Student: The target is an RGS domain-containing protein from Boreoeutheria, and the binder is a 66-residue minibinder.

Target sequence: MFNRAVSRLSRKRPPSDTHDSDGSSGSSRQSVKNTAKWAASLENLLEDPEGVKRFREFLKKEFSEENVLFWLACEDFKKTQDKKQMQEKAKEIYATFLSSKASSQVNVEGQSQLNEKILEEPHPLMFQKLQDQIFNLMKYDSYTRFLKSDLFLKHKRTEEEEEDLPDTQTAAKRASRSGHGGSRL

Starting binder: MSLDETIIFLKALLQALEDEMEDDDDDEDDEAIKATREFLMKMLNFYKYMRQRSILEAVEEEERRQ

Predicted structure:
């Protein structure tokens, strides 16, 4: 319906791409299925750096990456023990995610309780209620779609194929590797 | 069209537009393309906000019951 609104896209088929399976060689993941742990809970997904990386990639496609970035910034904030660093981080979190002029504003309620006084004298749990709102937002919205996404399902299939991989595949030239498109790749 | 379906549709339009921007960024259509992207982003943000508020209000209400 709206593709004409772009008036004229000279077209080149975008490369299907990138990052899609990250079946990079590392592979010790065959002993523990990462996608199974990620599907068990959002907590598990966010505890795994690889899970965070893939969830962020998905959230970029949904134009909602700010939610996980805010959550991560609040986790880092709570670990900060130096008062000067905590003050700097609190001001940065507010300016980046919570201010009415924020470049990556998140959708939360109650941010008006954060005033200049608390930004000058922060404490570790000052963002906790807002962080919990964003966690729940992701849990009941983006996370459910992530588990149904092509990004996740392709990674899951790659994980399952590595478990069942006979060694004959290493002997033959990989047709799917040379950009044949198509196959599941 | 439901709210979720509208959001899905707008995301697909934005993705297609961003894919086309890689092809041709040298002509006069760049300004129209950028304006279109800005409009679609504003629409998407409005509908995302509506859905997100509904989700957060439902979660907050459930927490008050417990």
């Amino acid at each position: 319906m709206f593709n004409r609104a772009v008036s004229r896209l000279s077209r080149k088929r975008p490369p299907s791409d990138t990052h899609d399976s990250d079946g990079s060689s590392g592979s010790s993941r065959q002993s523990v299925k990462n996608t199974a742990k990620w599907a068990a809970s959002l907590e598990n997904l966010l505890e795994d750096p690889e899970g965070v990386k893939r969830f962020r990639e998905f959230l970029k496609k949904e134009f909602s990456e700010e939610n996980v970035l805010f959550w991560l910034a609040c986790e880092d904030f709570k670990k900060t023990q130096d008062k000067k660093q905590m003050q700097e981080k609190a001001k940065e979190i507010y300016a980046t995610f919570l201010s009415s002029k924020a470049s990556s504003q998140v959708n939360v309620e109650g941010q008006s309780q954060l005033n200049e006084k608390i930004l000058e004298e922060p404490h570790p749990l000052m963002f906790q209620k807002l962080q919990d709102q964003i966690f729940n937002l992701m849990k009941y919205d983006s996370y459910t779609r992530f588990l149904k996404s092509d990004l996740f399902l392709k990674h899951k299939r790659t994980e399952e194929e590595e478990e069942d991989l006979p060694d004959t595949q290493t002997a033959a030239k990989r047709a799917s590797r040379s950009g044949h498109g198509g196959s599941r790749l | 069209m439901s709210l979720d379906e509208t959001i899905i549709f707008l995301k697909a339009l934005l993705q297609a537009l961003e894919d086309e921007m890689e092809d041709d960024d040298d002509d006069e259509d760049d300004e129209a393309i950028k304006a279109t992207r800005e409009f679609l982003m504003k629409m998407l943000n409005f509908y995302k906000y509506m859905r997100q508020r509904s989700i957060l209000e439902a979660v907050e209400e459930e927490e008050r019951r417990q």

What does the site look like?

Tutor: It is mostly helical. On the target, the loop residue F63 lies among K61, E62, S64 and E66. Another loop carries N107 and E109, and a helix presents Q133, N136, L137, Y140, D141 and R145. All structures and effects on binding here are computed, not measured.

Student: Suppose I claim that E20V/L56I binds better than the starting design. Do you agree?

Tutor: I disagree; it is predicted to be about equal. Position 20, in the binder's first helix, makes no steady contact either way. L56, in the second, only grazes target N107, Q133 and L137, so probably little is lost when the pose shifts and isoleucine falls away.

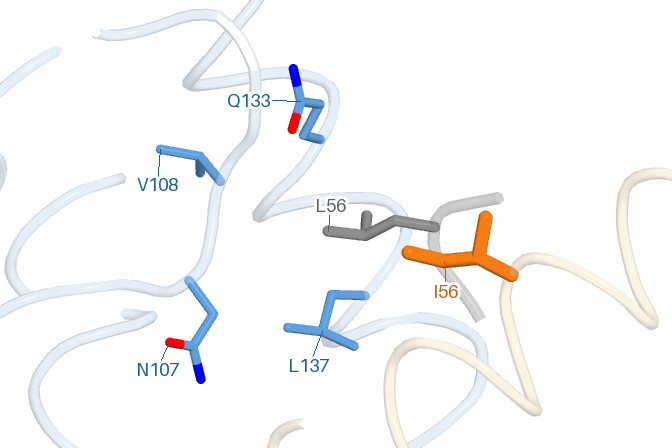
L56I near target N107, Q133 and L137, with the old side chain gray, the new one orange and target residues blue. In every panel, a dashed line is a polar contact in that particular model; some don't hold up in repeat predictions, and the text doesn't count them.

Student: How does E22H alter recognition of the target?

Tutor: Predicted recognition is unchanged. The pose shifts, but neither side chain at this first-helix position engages the target steadily.

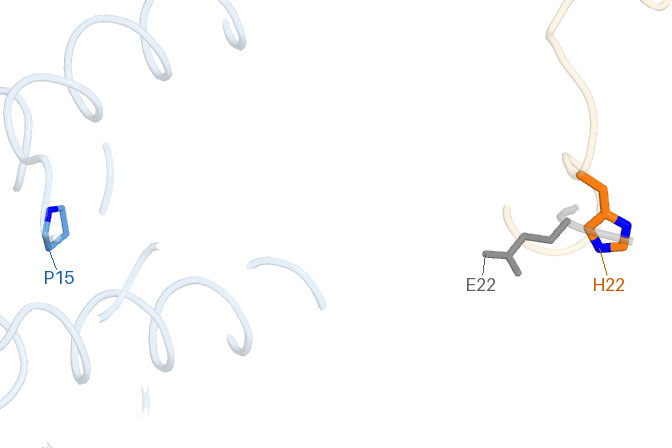
E22H with target P15.

Student: Which way does binding move with L17Y/E22M?

Tutor: It is predicted to stay flat. Both positions lack steady target contacts before and after, so the starting design remains the best so far.

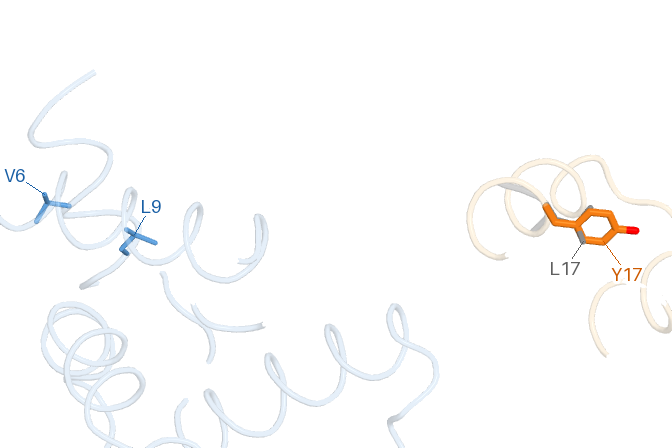
L17Y with target V6 and L9.

Student: Does D29Y/L44I/K48M improve affinity?

Tutor: No, predicted affinity drops sharply, and no reliable pose emerges. D29 has no steady partner, but L44 rests on target F63, while K48 hydrogen-bonds to target S64 and the F63 backbone and forms a salt bridge with E66. Methionine cannot supply those bonds, though this step cannot assign blame to one change.

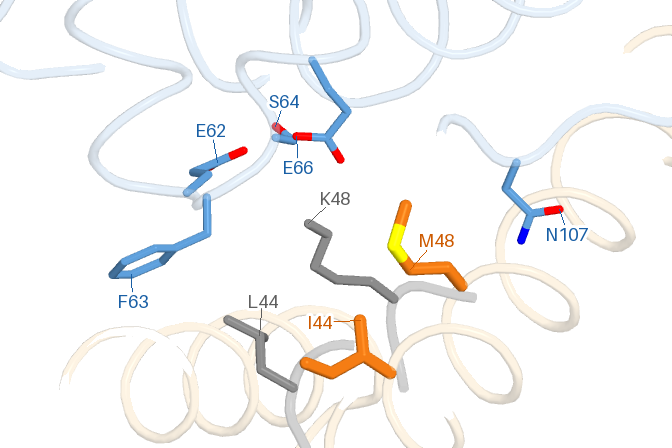
K48M and L44I near target F63, S64 and E66.

Student: Is L17I/I55S a stronger binder?

Tutor: No, it is predicted to be weaker, with an uncertain pose. I55, in the second helix, lies against target L137 and D141, and small, polar serine plausibly covers that patch poorly. L17 has no steady contact, but its change could also contribute.

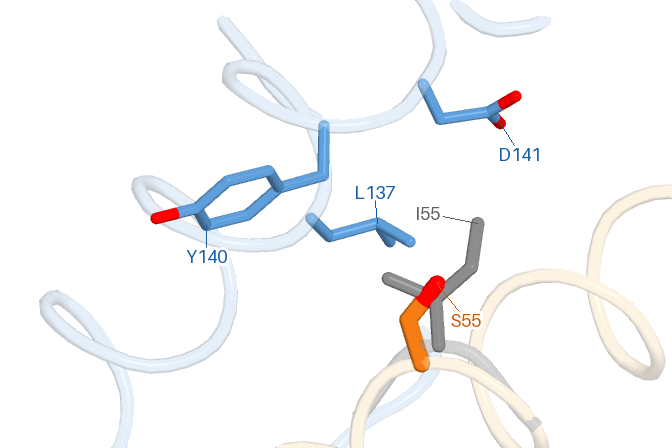
I55S, laid onto the earlier pose, with target L137, Y140 and D141.

Student: Suppose I claim that E18D/I55V beats the best design so far.

Tutor: I agree; it is predicted to bind better, and both changes carry forward. E18 leans on target F63, whereas the shorter D18 hardly reaches it. In a shifted pose, V55 keeps isoleucine's contacts with target L137 and D141 and adds Y140. A compact hydrophobic group may seat the helix better, though neither change is tested alone.

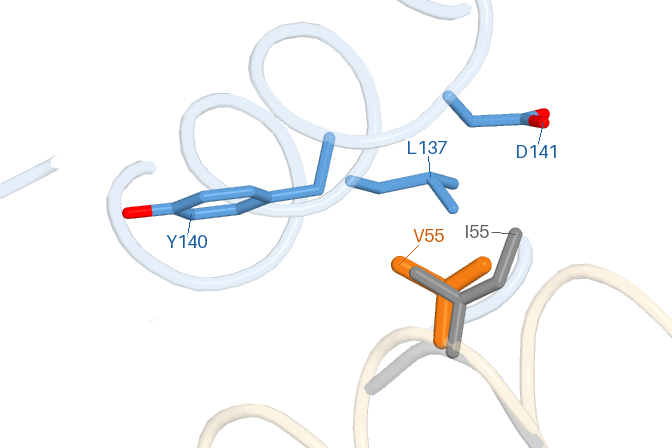
I55V with target L137, Y140 and D141, the old binder laid onto the new pose.

Student: What does Q15N do to recognition?

Tutor: Predicted recognition improves, and N15 stays. Q15, in the first helix, has no steady contact, but asparagine hydrogen-bonds to the backbone of target K61 and nestles against F63. These contacts seem to outweigh the like charges now close together: binder K11 with target R145, and binder E60 with target E109.

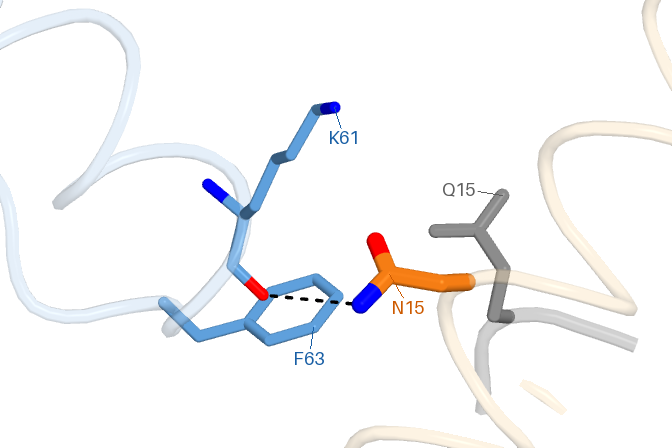
Q15N with target K61 and F63.

Student: Where does binding go with D25G/F39A?

Tutor: Nowhere, by the prediction. Position 25 in the binder's loop and position 39 in its second helix have no steady target contact, with or without the trimming.

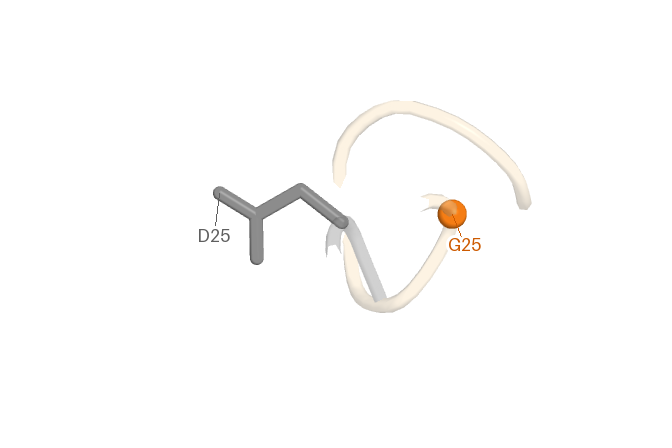
D25G, the old binder laid onto the new pose, with no target residue close enough to draw.

Student: Does L14Y raise affinity?

Tutor: No, predicted affinity falls. Tyrosine touches target F63 as leucine does, but binder K11, a helical turn away, loses its packing and salt bridge with target E62. The bulkier ring probably disturbs the fit, and K11's escape from target R145 does not appear to compensate.

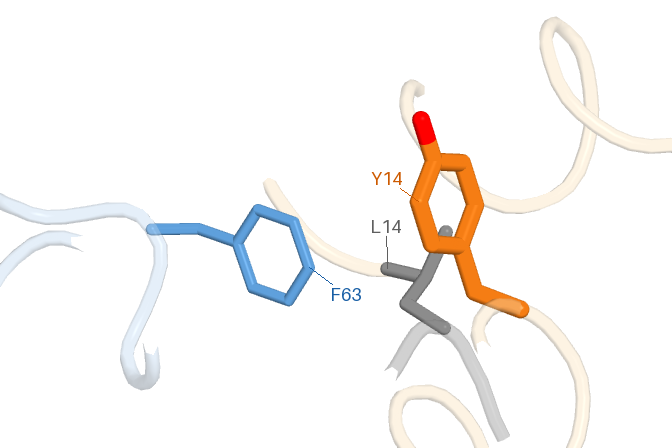
L14Y with target F63.

Student: Is K11P/Q52P/E57D stronger than the best design so far?

Tutor: No, it is predicted to be much weaker. The prolines still touch the target, but P11 loses the salt bridge to target E62, and P52 the hydrogen bond to target N107. D57 withdraws from the like charge of target E109. The pose shifts, and binder L56 and V59 lose contacts. Proline lacks a backbone NH, so both helices may also be distorted.

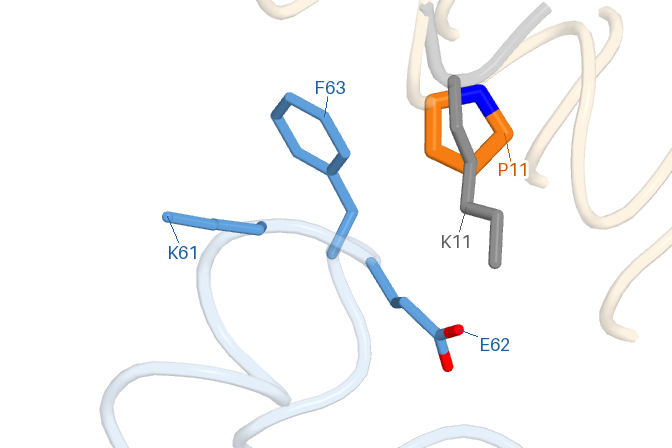
K11P with target K61, E62 and F63, the old binder laid onto the new pose.

Student: My claim is that K11R/N15R/E63Q binds better. Do you agree?

Tutor: I disagree; the prediction is about equal, so none is kept. R11 retains the salt bridge to target E62 and adds a hydrogen bond to its backbone. R15 reproduces asparagine's contacts with target K61 and F63. Binder Q63 loses glutamate's hydrogen bond to target N136, and binder Y49 its backbone bond to target N107. Gains and losses may cancel.

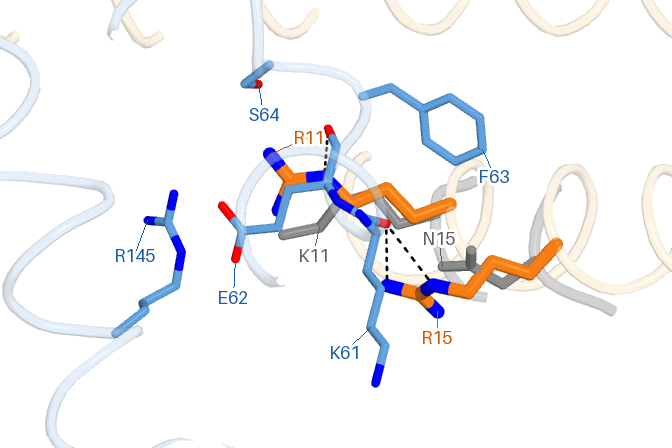
K11R and N15R near target K61, E62, F63 and R145.

Student: How does Q52M affect recognition?

Tutor: Predicted recognition worsens. Methionine still lies against target N107 and L137, but cannot make glutamine's hydrogen bond to N107. Binder Y49, L56 and V59 also lose contacts, although K48 regains its bond to target S64. The amide seems to help position the second helix.

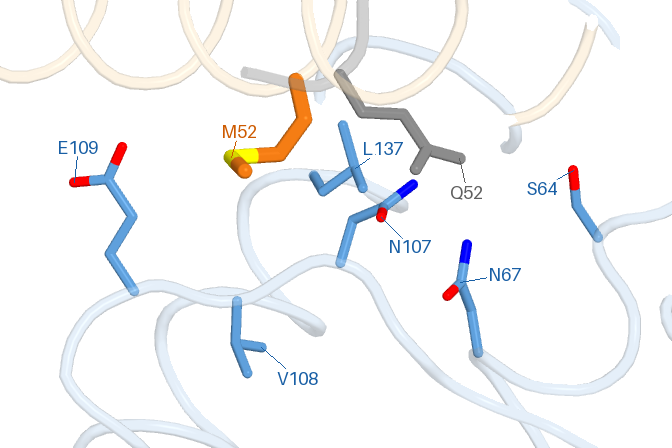
Q52M near target N107 and L137.

Student: Which direction does K48I/V55F/E60Q take binding?

Tutor: Steeply downward, in the prediction. I48 gives up lysine's bonds to target E66 and the F63 backbone. V55 now rests on target L137, whereas the larger F55 meets Y140 and D141 instead. Q60 removes a repulsion with target E109, but binder N15, Y49 and V59 lose contacts. Lysine's loss and the ring's bulk are both suspects.

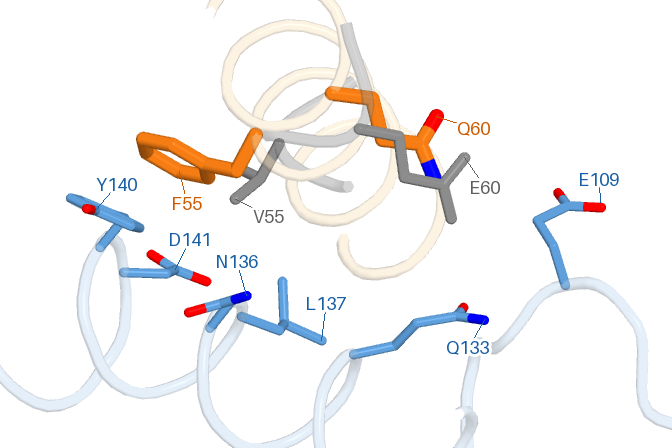
V55F and E60Q near target E109, L137, Y140 and D141.

Student: Is affinity improved by L44I/V59D?

Tutor: No, predicted affinity falls heavily, leaving no dependable pose. V59 sits against target N136 and Y140, where burying an aspartate would probably be costly. Isoleucine may also fit target F63 less well than L44 does, but that change never appears alone.

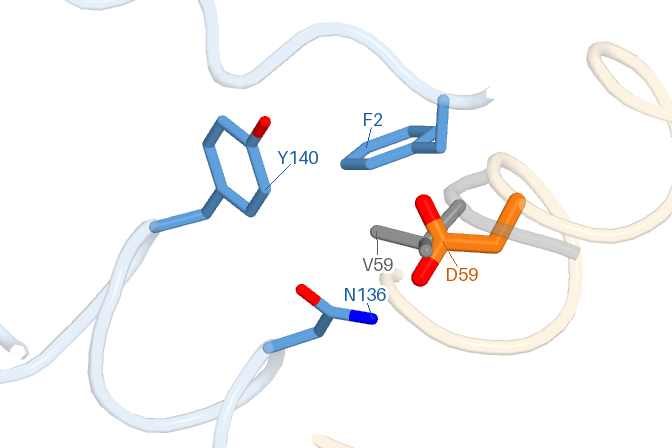
V59D, laid onto the earlier pose, near target N136 and Y140.

Student: Does L56T/E57H make a stronger binder?

Tutor: No, a far weaker one is predicted. L56 now packs against target Q133 and L137, while the shorter threonine reaches neither. H57 removes a like charge near target E109, but binder Y49 loses its backbone bond to target N107. L56I, tolerated earlier, also loses contact, so leucine may matter more in the present pose, or histidine may share the blame.

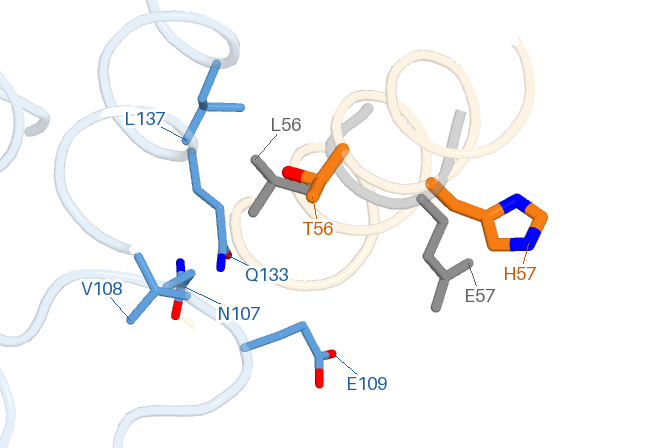
L56T and E57H near target E109, Q133 and L137.

Student: Say I claim that N45E/Y49K/R51Y beats the best design so far.

Tutor: I agree; it is predicted to bind better, and all three second-helix changes carry forward. R51 forms a salt bridge with target D141 but sits near the positive R145. Tyrosine hydrogen-bonds to D141 and packs against it without that repulsion, a plausible source of the gain. K49 still touches target N107 but loses the backbone bond, and E45, unlike N45, sits near the like-charged target E66. No change can be credited alone.

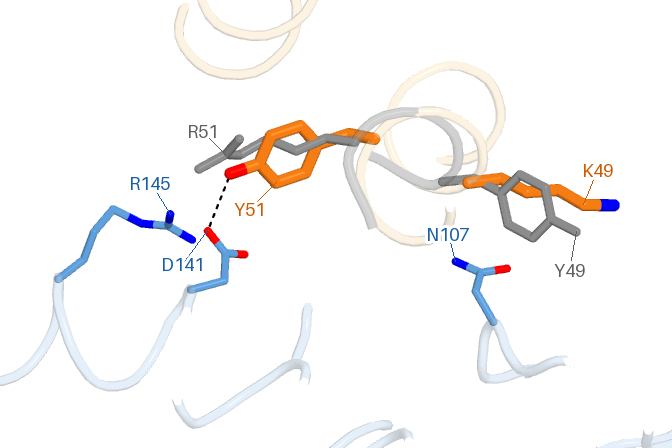
R51Y and Y49K with target N107, D141 and R145.

Student: How does recognition respond to M41Y/Q52K?

Tutor: Predicted recognition worsens greatly. Y41 touches target F63 as methionine does, and K52 touches target N107 and L137 but lacks glutamine's hydrogen bond. Binder K48 loses its salt bridge, and K11 and L56 lose packing. This echoes Q52M, though crowding around F63 may contribute.

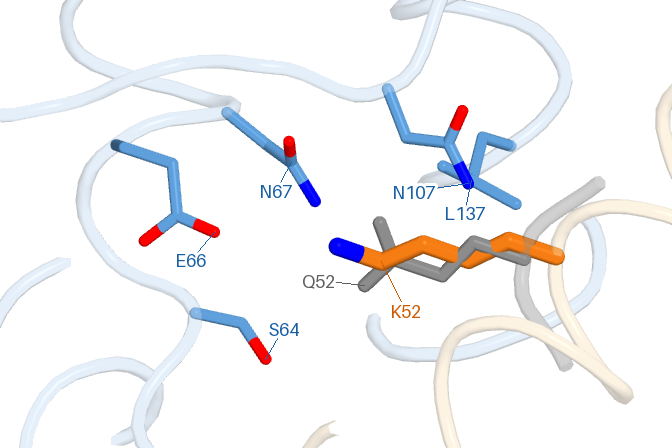
Q52K near target E66, N107 and L137.

Student: Which way does K48A move binding?

Tutor: Far downward, by the prediction. Alanine touches target F63 but cannot bond to its backbone or pair with target E66. The pose shifts: binder K49 takes over the salt bridge and Q52 finds new hydrogen bonds, while K11 loses its packing on target E62 and F63. This lone change suggests that lysine holds both helices in position.

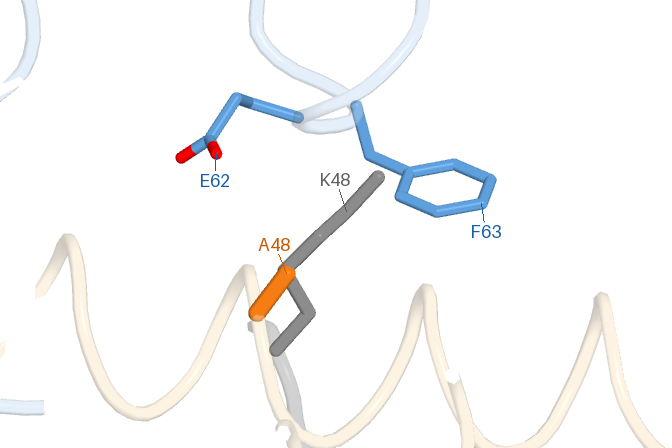
K48A with target E62 and F63, the old binder laid onto the new pose.

Student: Which design is best overall?

Tutor: The one carrying Q15N/E18D/N45E/Y49K/R51Y/I55V. It is predicted to bind far better than the start, with a confidently modelled interface.

Final binder: MSLDETIIFLKALLNALDDEMEDDDDDEDDEAIKATREFLMKMLEFYKKMYQRSVLEAVEEEERRQ

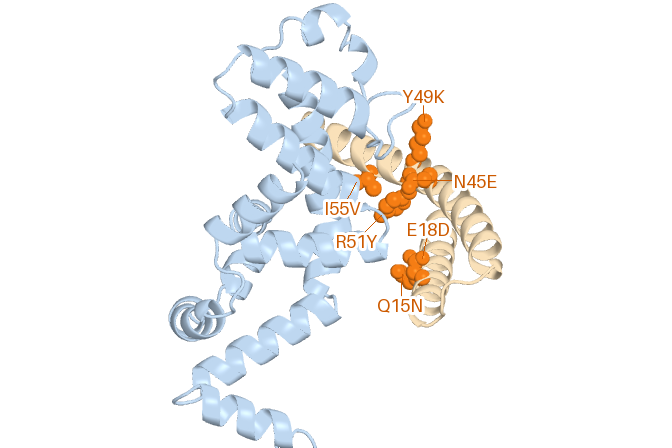
The final complex, with the target pale blue, the binder pale orange and side chains that differ from the start as orange spheres.

Student: What does this target want from a binder?

Tutor: The predictions favor surrounding target F63 with the binder's nonpolar L14, M41 and L44, then securing its neighborhood with polar bonds. That means lysine at 48 for target E66 and the F63 backbone, lysine or arginine at 11 for target E62, and a hydrogen-bond donor such as asparagine at 15 for the target K61 backbone.

Further along the second helix, they favor glutamine at 52 for target N107 and modest hydrophobic side chains, V55, L56 and V59, against target L137 and Y140. Binder R53 pairs with target E109, and Y51 appears to suit target D141.

The clearest things to avoid, each tested alone, are stripping K48, losing the amide at 52 and putting tyrosine at 14. Combined changes also caution against helix prolines, serine or phenylalanine at 55, threonine at 56 and aspartate at 59. Changes confined to positions without steady target contacts before or after leave predicted binding about the same.